Engineer: A phenylalanine is the lone aromatic residue at the site on our target, a helix-hairpin-helix DNA-binding motif class 1 domain-containing protein from a BD1-7 clade bacterium.

Target sequence: MINNAFHFGRNFALFVSLMAAMLTWAGKPVNVNEADAKVLADSLDGIGLKKAEAVVKYREEHGNFKAIKDLVNVKGIGEKTLAKNAEFIQL

Starting nanobody: EVQLVESGGGLVEAGGSLRLSCVASGLTLFILVMAWFRQVPGQEREFVSHIRTRRGDTYYADSVKGRFTISRDNAKNAMYLQMNELKPDDTAVYYCAAVENNKNDYTPPSSWDFWGQGTQVTVSS

Predicted complex (target, then binder):
């Protein structure tokens, strides 16, 4: 059965609803203070491996990000790219 | 900076309707969620409803569910609260709020970064 999770409880329904919404775009939730460059690049739209490596390097040099908008300080990440990904970014 | 300005409050009889508006200005690109709160003098601000600015997902406090509808006009940077079937218990100052980070719980007032000055809603019996 392709949707067994729907039959076990409301908690799975909330999870599947979030996953279904993700199927309509490329982003996935990701913690930018914890994920490595490969996970960042796989999770965020318009942020490839080079930009993701820049994110990791920035947090290693300056400490953890405290606000999503502070990612504009990373070379190669502009406001438009950041804004479209912001709802997927955890700290 | 983000600034929020509420409008549309007033005096209405029980059973009536009002529509509140909140216009956001300034650096609004990073606002992820907007909300309505309300406050009765001597009490803490009470969560009413929130809306995600991009996906439009909504959430309501149980006390207003089915009577209030939150909505947003992205072109105007505006959020609305349509309040139907108003009760005297809905009397309060209503505040607009906005937040730029994702939160696990949006109901505490401490979860929100920006606040408006409030608009009074008075429901007479």
């Amino acid at each position: 059965m392709i949707n067994n999770a729907f039959h076990f409880g409301r908690n799975f329904a909330l999870f599947v609803s979030l996953m279904a919404a993700m199927l309509t775009w490329a982003g996935k939730p990701v913690n930018v203070n914890e994920a490595d460059a490969k996970v960042l690049a796989d999770s965020l739209d318009g942020i490839g491996l080079k930009k993701a490596e820049a994110v990791v390097k920035y947090r290693e040099e300056h400490g953890n990000f405290k606000a999503i908008k502070d990612l504009v300080n990373v070379k190669g990440i502009g406001e438009k790219t950041l804004a479209k990904n912001a709802e997927f970014i955890q700290l | 900076e983000v600034q929020l300005v509420e409008s549309g409050g007033g005096l209405v009889e029980a059973g009536g309707s009002l529509r509140l508006s909140c216009v956001a200005s300034g650096l609004t690109l990073f606002i992820l969620v907007m909300a309505w709160f309300r406050q009765v003098p001597g009490q803490e601000r009470e969560f009413v409803s929130h809306i995600r600015t991009r996906r439009g997902d909504t959430y309501y406090a149980d006390s207003v569910k089915g009577r209030f509808t939150i909505s947003r006009d992205n072109a105007k940077n505006a959020m609305y609260l349509q309040m139907n079937e108003l009760k005297p218990d809905d009397t309060a100052v209503y505040y607009c709020a906005a937040v730029e980070n994702n939160k696990n719980d949006y109901t505490p007032p401490s979860s929100w970064d920006f606040w408006g000055q409030g608009t009074q809603v008075t429901v007479s019996s």

Numbering is sequential along each chain. How do they meet?

Analyst: Every structure here, and every gain, loss or lack of change, is computed rather than measured. In the binder's CDR1, Leu29, Phe30 and Leu32 cover target Lys69, Glu79, Leu82, Ala83 and Ala86. Binder Arg55 forms a salt bridge with target Glu87, as does binder Glu100 with target Lys69. Arg54 in CDR2 and Asn101 and Asn102 in CDR3 hydrogen-bond to the target's backbone.

Engineer: The first binder mutant changes leucine 32 to valine, arginine 55 to leucine, asparagine 101 to glycine and asparagine 102 to tyrosine. What happens?

Analyst: It is predicted to boost binding greatly and becomes the baseline, the design that later mutants build on and are compared with. The pose shifts. Tyr102 trades asparagine's hydrogen bonds for packing against target Pro29, Phe88 and Gln90, plus a backbone-to-backbone bond with Ile89. Val32 adds contact with target Glu87, while Gly101 gives up the bond to target Ile68.

Binder positions 55 and 100 lose their salt bridges, but Arg54 gains one with target Glu87. Binder Phe30 leaves target Glu79 and gains Ile68 and Ala86. Better nonpolar packing may explain the gain, though no replacement can be credited alone.

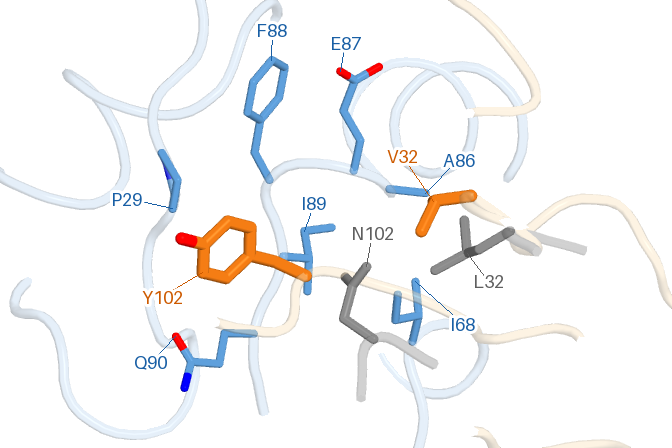
Asparagine 102 to tyrosine and leucine 32 to valine, with old side chains gray, new ones orange, and target residues including Pro29, Ala86 and Phe88 blue. Throughout, dashed lines are the polar contacts of just the one model drawn; some don't hold up in repeat predictions, and the text doesn't count them.

Engineer: What about leucine 29 to serine, arginine 54 to isoleucine, glycine 101 to asparagine and tyrosine 102 to asparagine?

Analyst: Predicted affinity is much lower. The pose moves and the asparagines regain their bonds to the target's backbone, but the tyrosine's packing disappears. Ile54 touches target Lys84 and Glu87 without a salt bridge, and Ser29 only grazes target Ala83. The restored hydrogen bonds apparently cannot cover these losses.

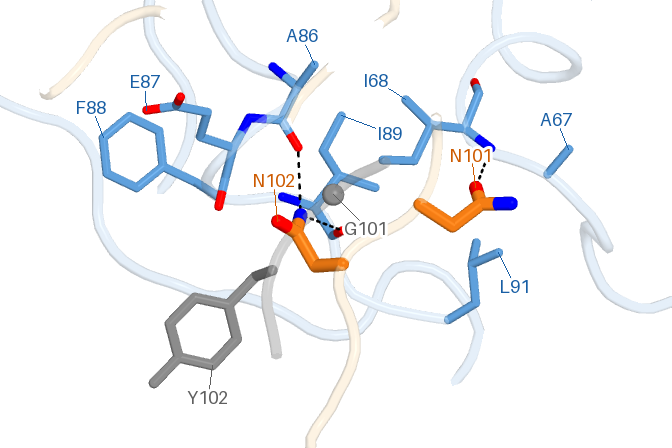
Tyrosine 102 and glycine 101 to asparagine, near target Ile68, Glu87 and Ile89.

Engineer: And leucine 55 to tyrosine?

Analyst: That is predicted to improve binding, and it joins the baseline. Leu55 has no lasting contact, whereas Tyr55 brushes target Glu87. Neighbouring binder Arg54 gains a hydrogen bond to the backbone of target Lys84, so the benefit may be indirect.

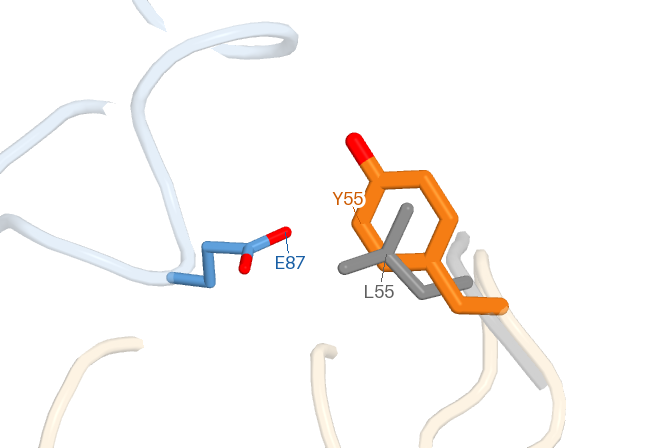
Leucine 55 to tyrosine, beside target Glu87.

Engineer: How about arginine 52 to glutamate, tyrosine 55 to lysine, glycine 101 to methionine and tyrosine 102 to serine?

Analyst: This mutant is far less likely to bind, by the model, and has no reliable pose. In the baseline, binder Arg52 forms a salt bridge with target Glu87, which a glutamate could repel. Losing the ring at 102 may add to the cost.

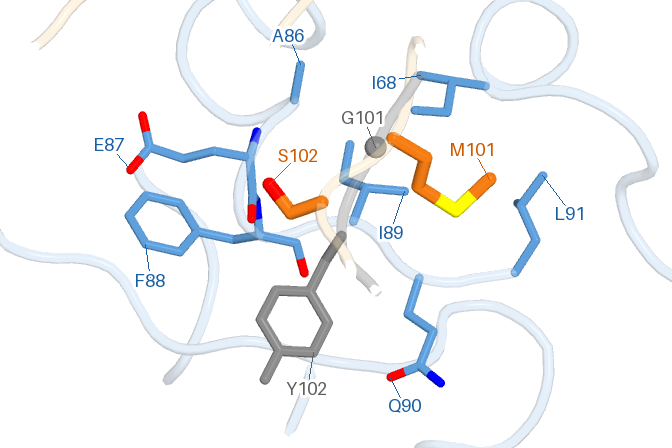
Tyrosine 102 to serine and glycine 101 to methionine, overlaid on the baseline pose near target Ile68 and Phe88.

Engineer: Suppose we change tyrosine 55 to phenylalanine, glycine 101 to phenylalanine, tyrosine 102 to arginine and asparagine 104 to arginine?

Analyst: Together they are predicted to impair binding severely, and no dependable complex emerges. Binder Gly101 lies just against target Ile68, Ala86 and Ile89, where a ring may not fit, but the four effects cannot be separated.

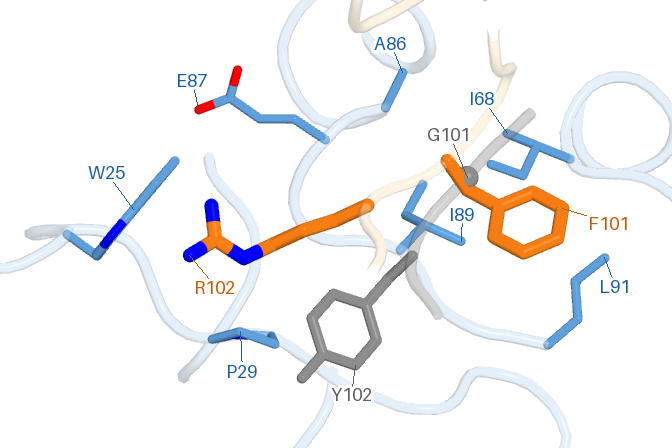
Tyrosine 102 to arginine and glycine 101 to phenylalanine, near target Trp25, Pro29 and Ile68.

Engineer: What does tyrosine 102 to arginine do alone?

Analyst: It is predicted to diminish binding sharply. Arginine keeps tyrosine's partners and backbone bond, and even adds target Glu87. Elsewhere, binder Leu27 reaches target Lys69 and binder Phe30 loses target Ala86. A flexible, charged chain probably matches target Pro29 and Phe88 less well than a flat ring does.

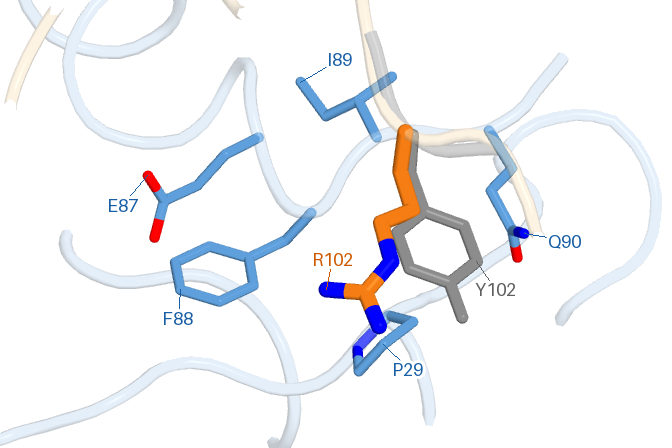
Tyrosine 102 to arginine, with target Pro29, Glu87 and Phe88.

Engineer: And phenylalanine 30 to isoleucine?

Analyst: Predicted affinity is far lower, with the pose unresolved. Phe30 nestles among target Ile68, Lys69, Leu82, Ala83 and Ala86, a largely nonpolar patch that a shorter, branched side chain may fail to fill.

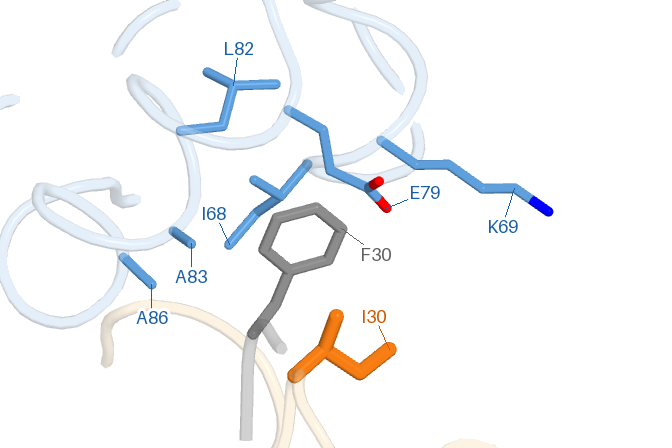
Phenylalanine 30 to isoleucine, overlaid on the baseline pose near target Ile68, Leu82 and Ala86.

Engineer: What comes of arginine 54 to histidine?

Analyst: The replacement is predicted to be harmful. Arg54 bonds to the backbone of target Ala83 and Lys84, rests against Lys84 and pairs with Glu87. Histidine, shorter and mostly neutral, maintains none of this.

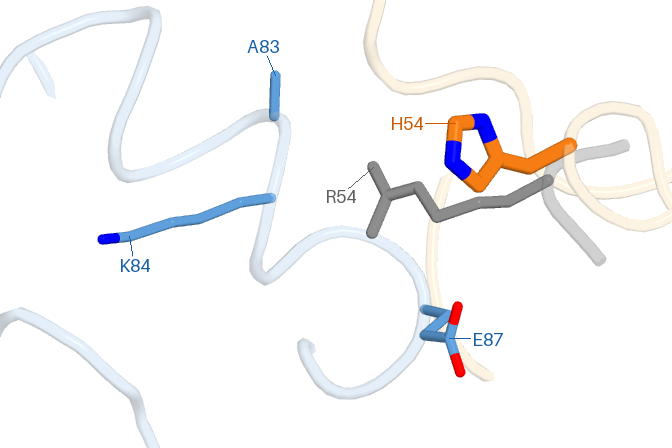
Arginine 54 to histidine, with target Ala83, Lys84 and Glu87.

Engineer: Glycine 101 to arginine?

Analyst: By the model, that mutant is much less likely to bind, and it cannot be placed with confidence. Glycine hardly touches the target, so its value may lie in its small size or its backbone freedom.

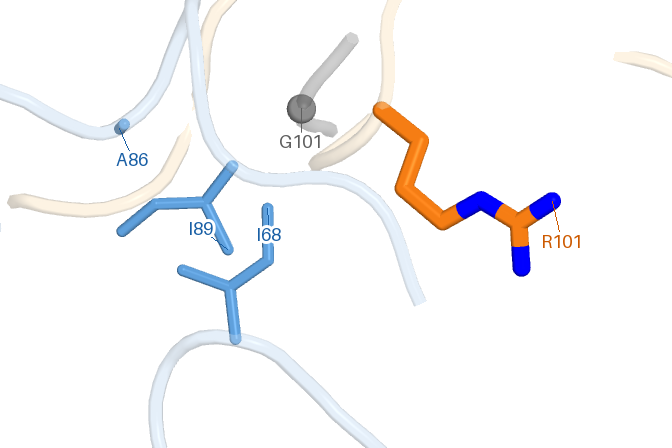
Glycine 101 to arginine, near target Ile68, Ala86 and Ile89.

Engineer: Take leucine 29 to phenylalanine, phenylalanine 30 to threonine, glycine 101 to leucine and tyrosine 102 to arginine. How does that fare?

Analyst: It is predicted to be very harmful, and yields no trustworthy pose. The binder loses the rings at both 30 and 102. A new one at 29, where leucine rests on target Ala83, apparently cannot compensate.

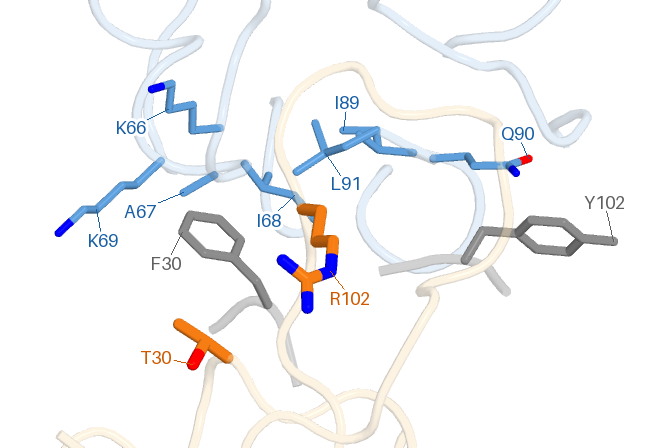
Phenylalanine 30 to threonine and tyrosine 102 to arginine, overlaid on the baseline pose near target Ile68, Lys69 and Gln90.

Engineer: What about phenylalanine 30 to leucine?

Analyst: That is predicted to impair binding greatly. Leucine still meets target Ile68, Lys69 and Leu82 but misses Ala83 and Ala86. Being hydrophobic seems insufficient without the ring's breadth.

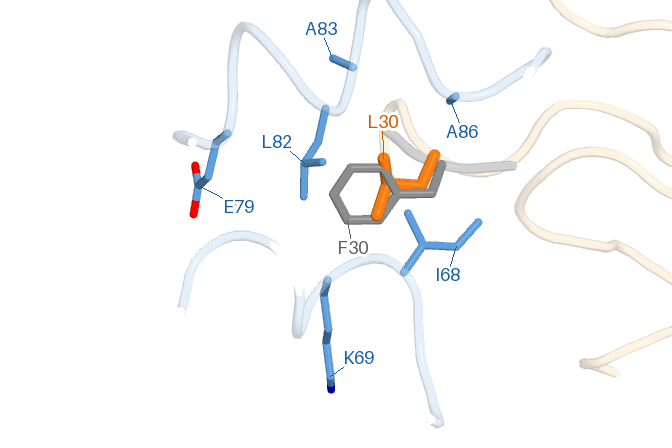
Phenylalanine 30 to leucine, among target Ile68, Leu82, Ala83 and Ala86.

Engineer: And arginine 54 to isoleucine by itself?

Analyst: Predicted affinity is lower. The salt bridge and hydrogen bonds give way to a glancing contact with target Glu87. Binder Tyr55 now leans on that glutamate, but presumably cannot replace a positive charge.

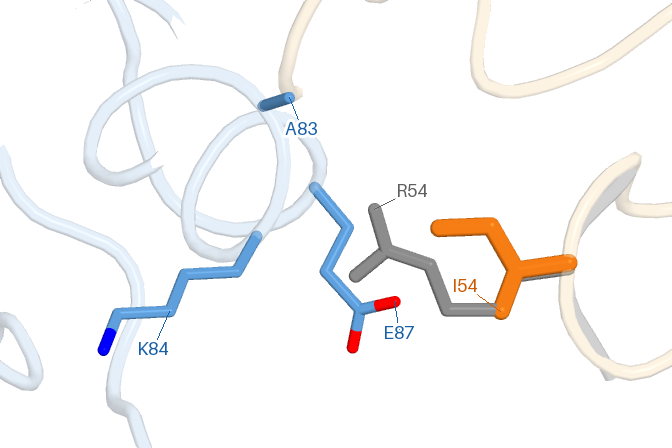
Arginine 54 to isoleucine, with target Ala83, Lys84 and Glu87.

Engineer: Phenylalanine 30 to asparagine?

Analyst: It is predicted to diminish binding steeply, leaving the pose uncertain. A small polar amide is probably a poor partner for target Ile68 and Leu82, which the ring covers in the baseline.

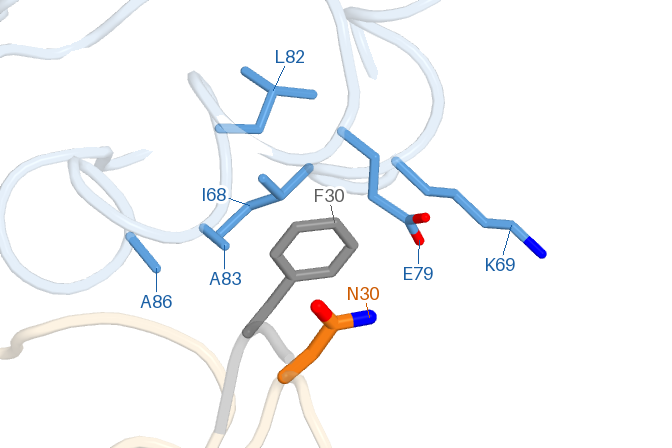
Phenylalanine 30 to asparagine, overlaid on the baseline pose near target Ile68 and Leu82.

Engineer: How does glycine 101 to aspartate fare?

Analyst: Predicted affinity is much lower, with no reliable complex. Since both charges fare badly here, crowding near target Ile68, Ala86 and Ile89 or strain in the loop is plausible, as is the cost of burying any charge.

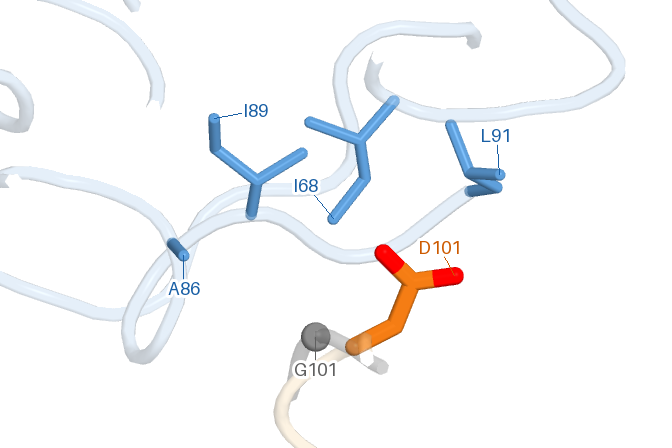
Glycine 101 to aspartate, overlaid on the baseline pose near target Ile68, Ala86 and Ile89.

Engineer: And asparagine 104 to aspartate?

Analyst: That is predicted to impair binding. A faint contact with target Gln90 disappears, while binder Glu1 and Leu27 pick up target Lys69. These contacts do not clearly explain the decline.

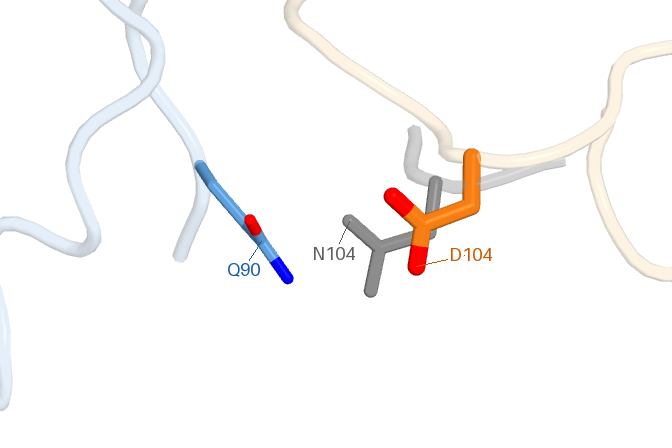
Asparagine 104 to aspartate, beside target Gln90.

Engineer: What of valine 32 to methionine, arginine 52 to glycine, arginine 54 to glutamine and tyrosine 102 to serine?

Analyst: The combination is predicted to be highly harmful. Met32 keeps valine's partners, but both salt bridges to target Glu87 vanish. Ser102 bonds to the target's backbone without tyrosine's packing, and binder Asn104 gains a bond to target Gln90. Extra hydrogen bonds again seem a poor trade.

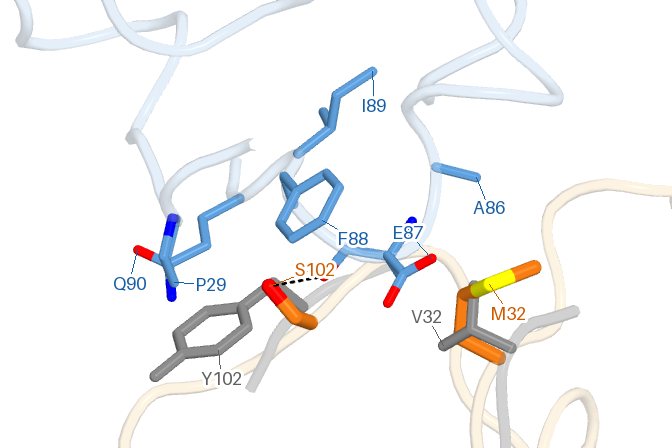
Tyrosine 102 to serine and valine 32 to methionine, near target Ala86, Glu87 and Phe88.

Engineer: Tyrosine 102 to histidine?

Analyst: The mutant is far less likely to bind, by the model. Histidine retains tyrosine's partners and adds a bond to the backbone of target Glu87, so the contacts leave the drop unexplained. Tyrosine's larger, less polar ring may matter.

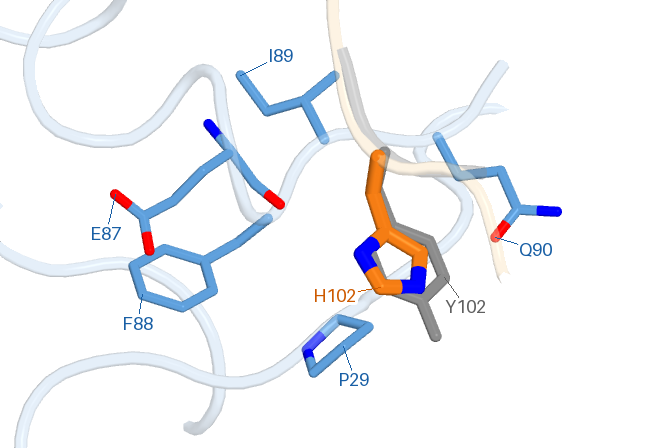
Tyrosine 102 to histidine, with target Pro29, Glu87 and Phe88.

Engineer: What about valine 32 to isoleucine, tyrosine 102 to valine, asparagine 104 to glycine and proline 108 to serine?

Analyst: Predicted affinity is far lower, and no convincing pose appears. Losing tyrosine's packing against target Pro29 and Phe88 is a likely contributor. Binder Pro108 has no stable target contact, though replacing it or Asn104 could loosen CDR3.

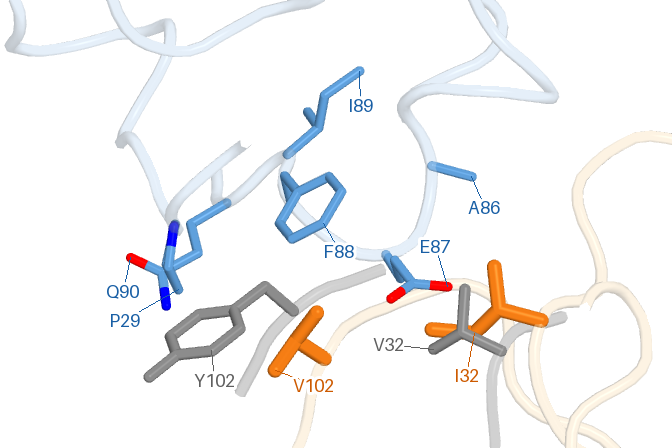
Tyrosine 102 to valine and valine 32 to isoleucine, near target Pro29, Ala86 and Phe88.

Engineer: And leucine 29 to arginine, phenylalanine 30 to asparagine, arginine 54 to tyrosine and asparagine 104 to threonine?

Analyst: They are predicted to diminish binding greatly, with the placement unresolved. Asn30 alone has a similar effect, and removing Arg54's salt bridge to target Glu87 may compound it.

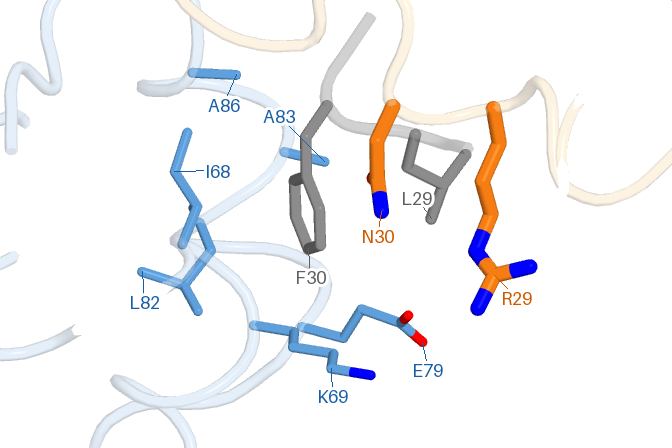
Phenylalanine 30 to asparagine and leucine 29 to arginine, overlaid on the baseline pose near target Ile68, Leu82 and Ala83.

Engineer: Which design comes out best overall?

Analyst: The baseline carrying Val32, Tyr55, Gly101 and Tyr102. Its predicted affinity is much higher than the starting design's, and its interface is modelled with moderate confidence.

Final sequence: EVQLVESGGGLVEAGGSLRLSCVASGLTLFIVVMAWFRQVPGQEREFVSHIRTRYGDTYYADSVKGRFTISRDNAKNAMYLQMNELKPDDTAVYYCAAVEGYKNDYTPPSSWDFWGQGTQVTVSS

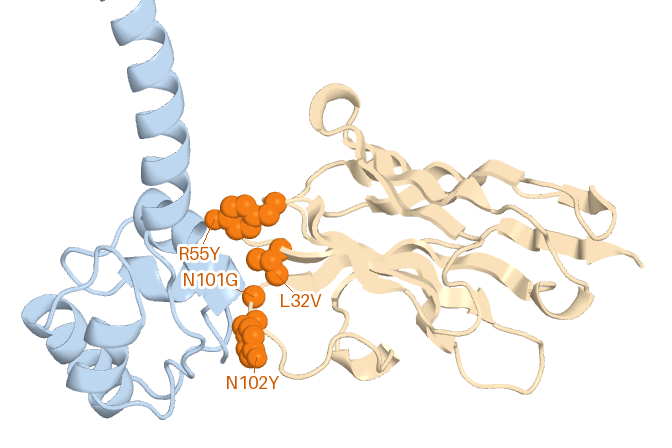
The whole final complex, with the target pale blue, the binder pale orange and side chains that differ from the start as orange spheres.

Engineer: So what does this target want from a binder?

Analyst: The predictions favor two aromatic anchors on the binder: Phe30 spanning the patch around target Ile68, Leu82 and Ala86, and Tyr102 against target Pro29, Phe88 and Gln90, its backbone bonded to Ile89. They favor long, positive side chains facing target Glu87, supplied by binder Arg54 and Arg52, though only Arg54 is tested alone. Binder Leu29 and Val32 add nonpolar packing, glycine suits 101, tyrosine beats leucine at 55, and asparagine beats aspartate at 104. The model argues against smaller side chains at 30, bulk or charge at 101, losing the arginine at 54, and trading the tyrosine at 102 for extra hydrogen bonds.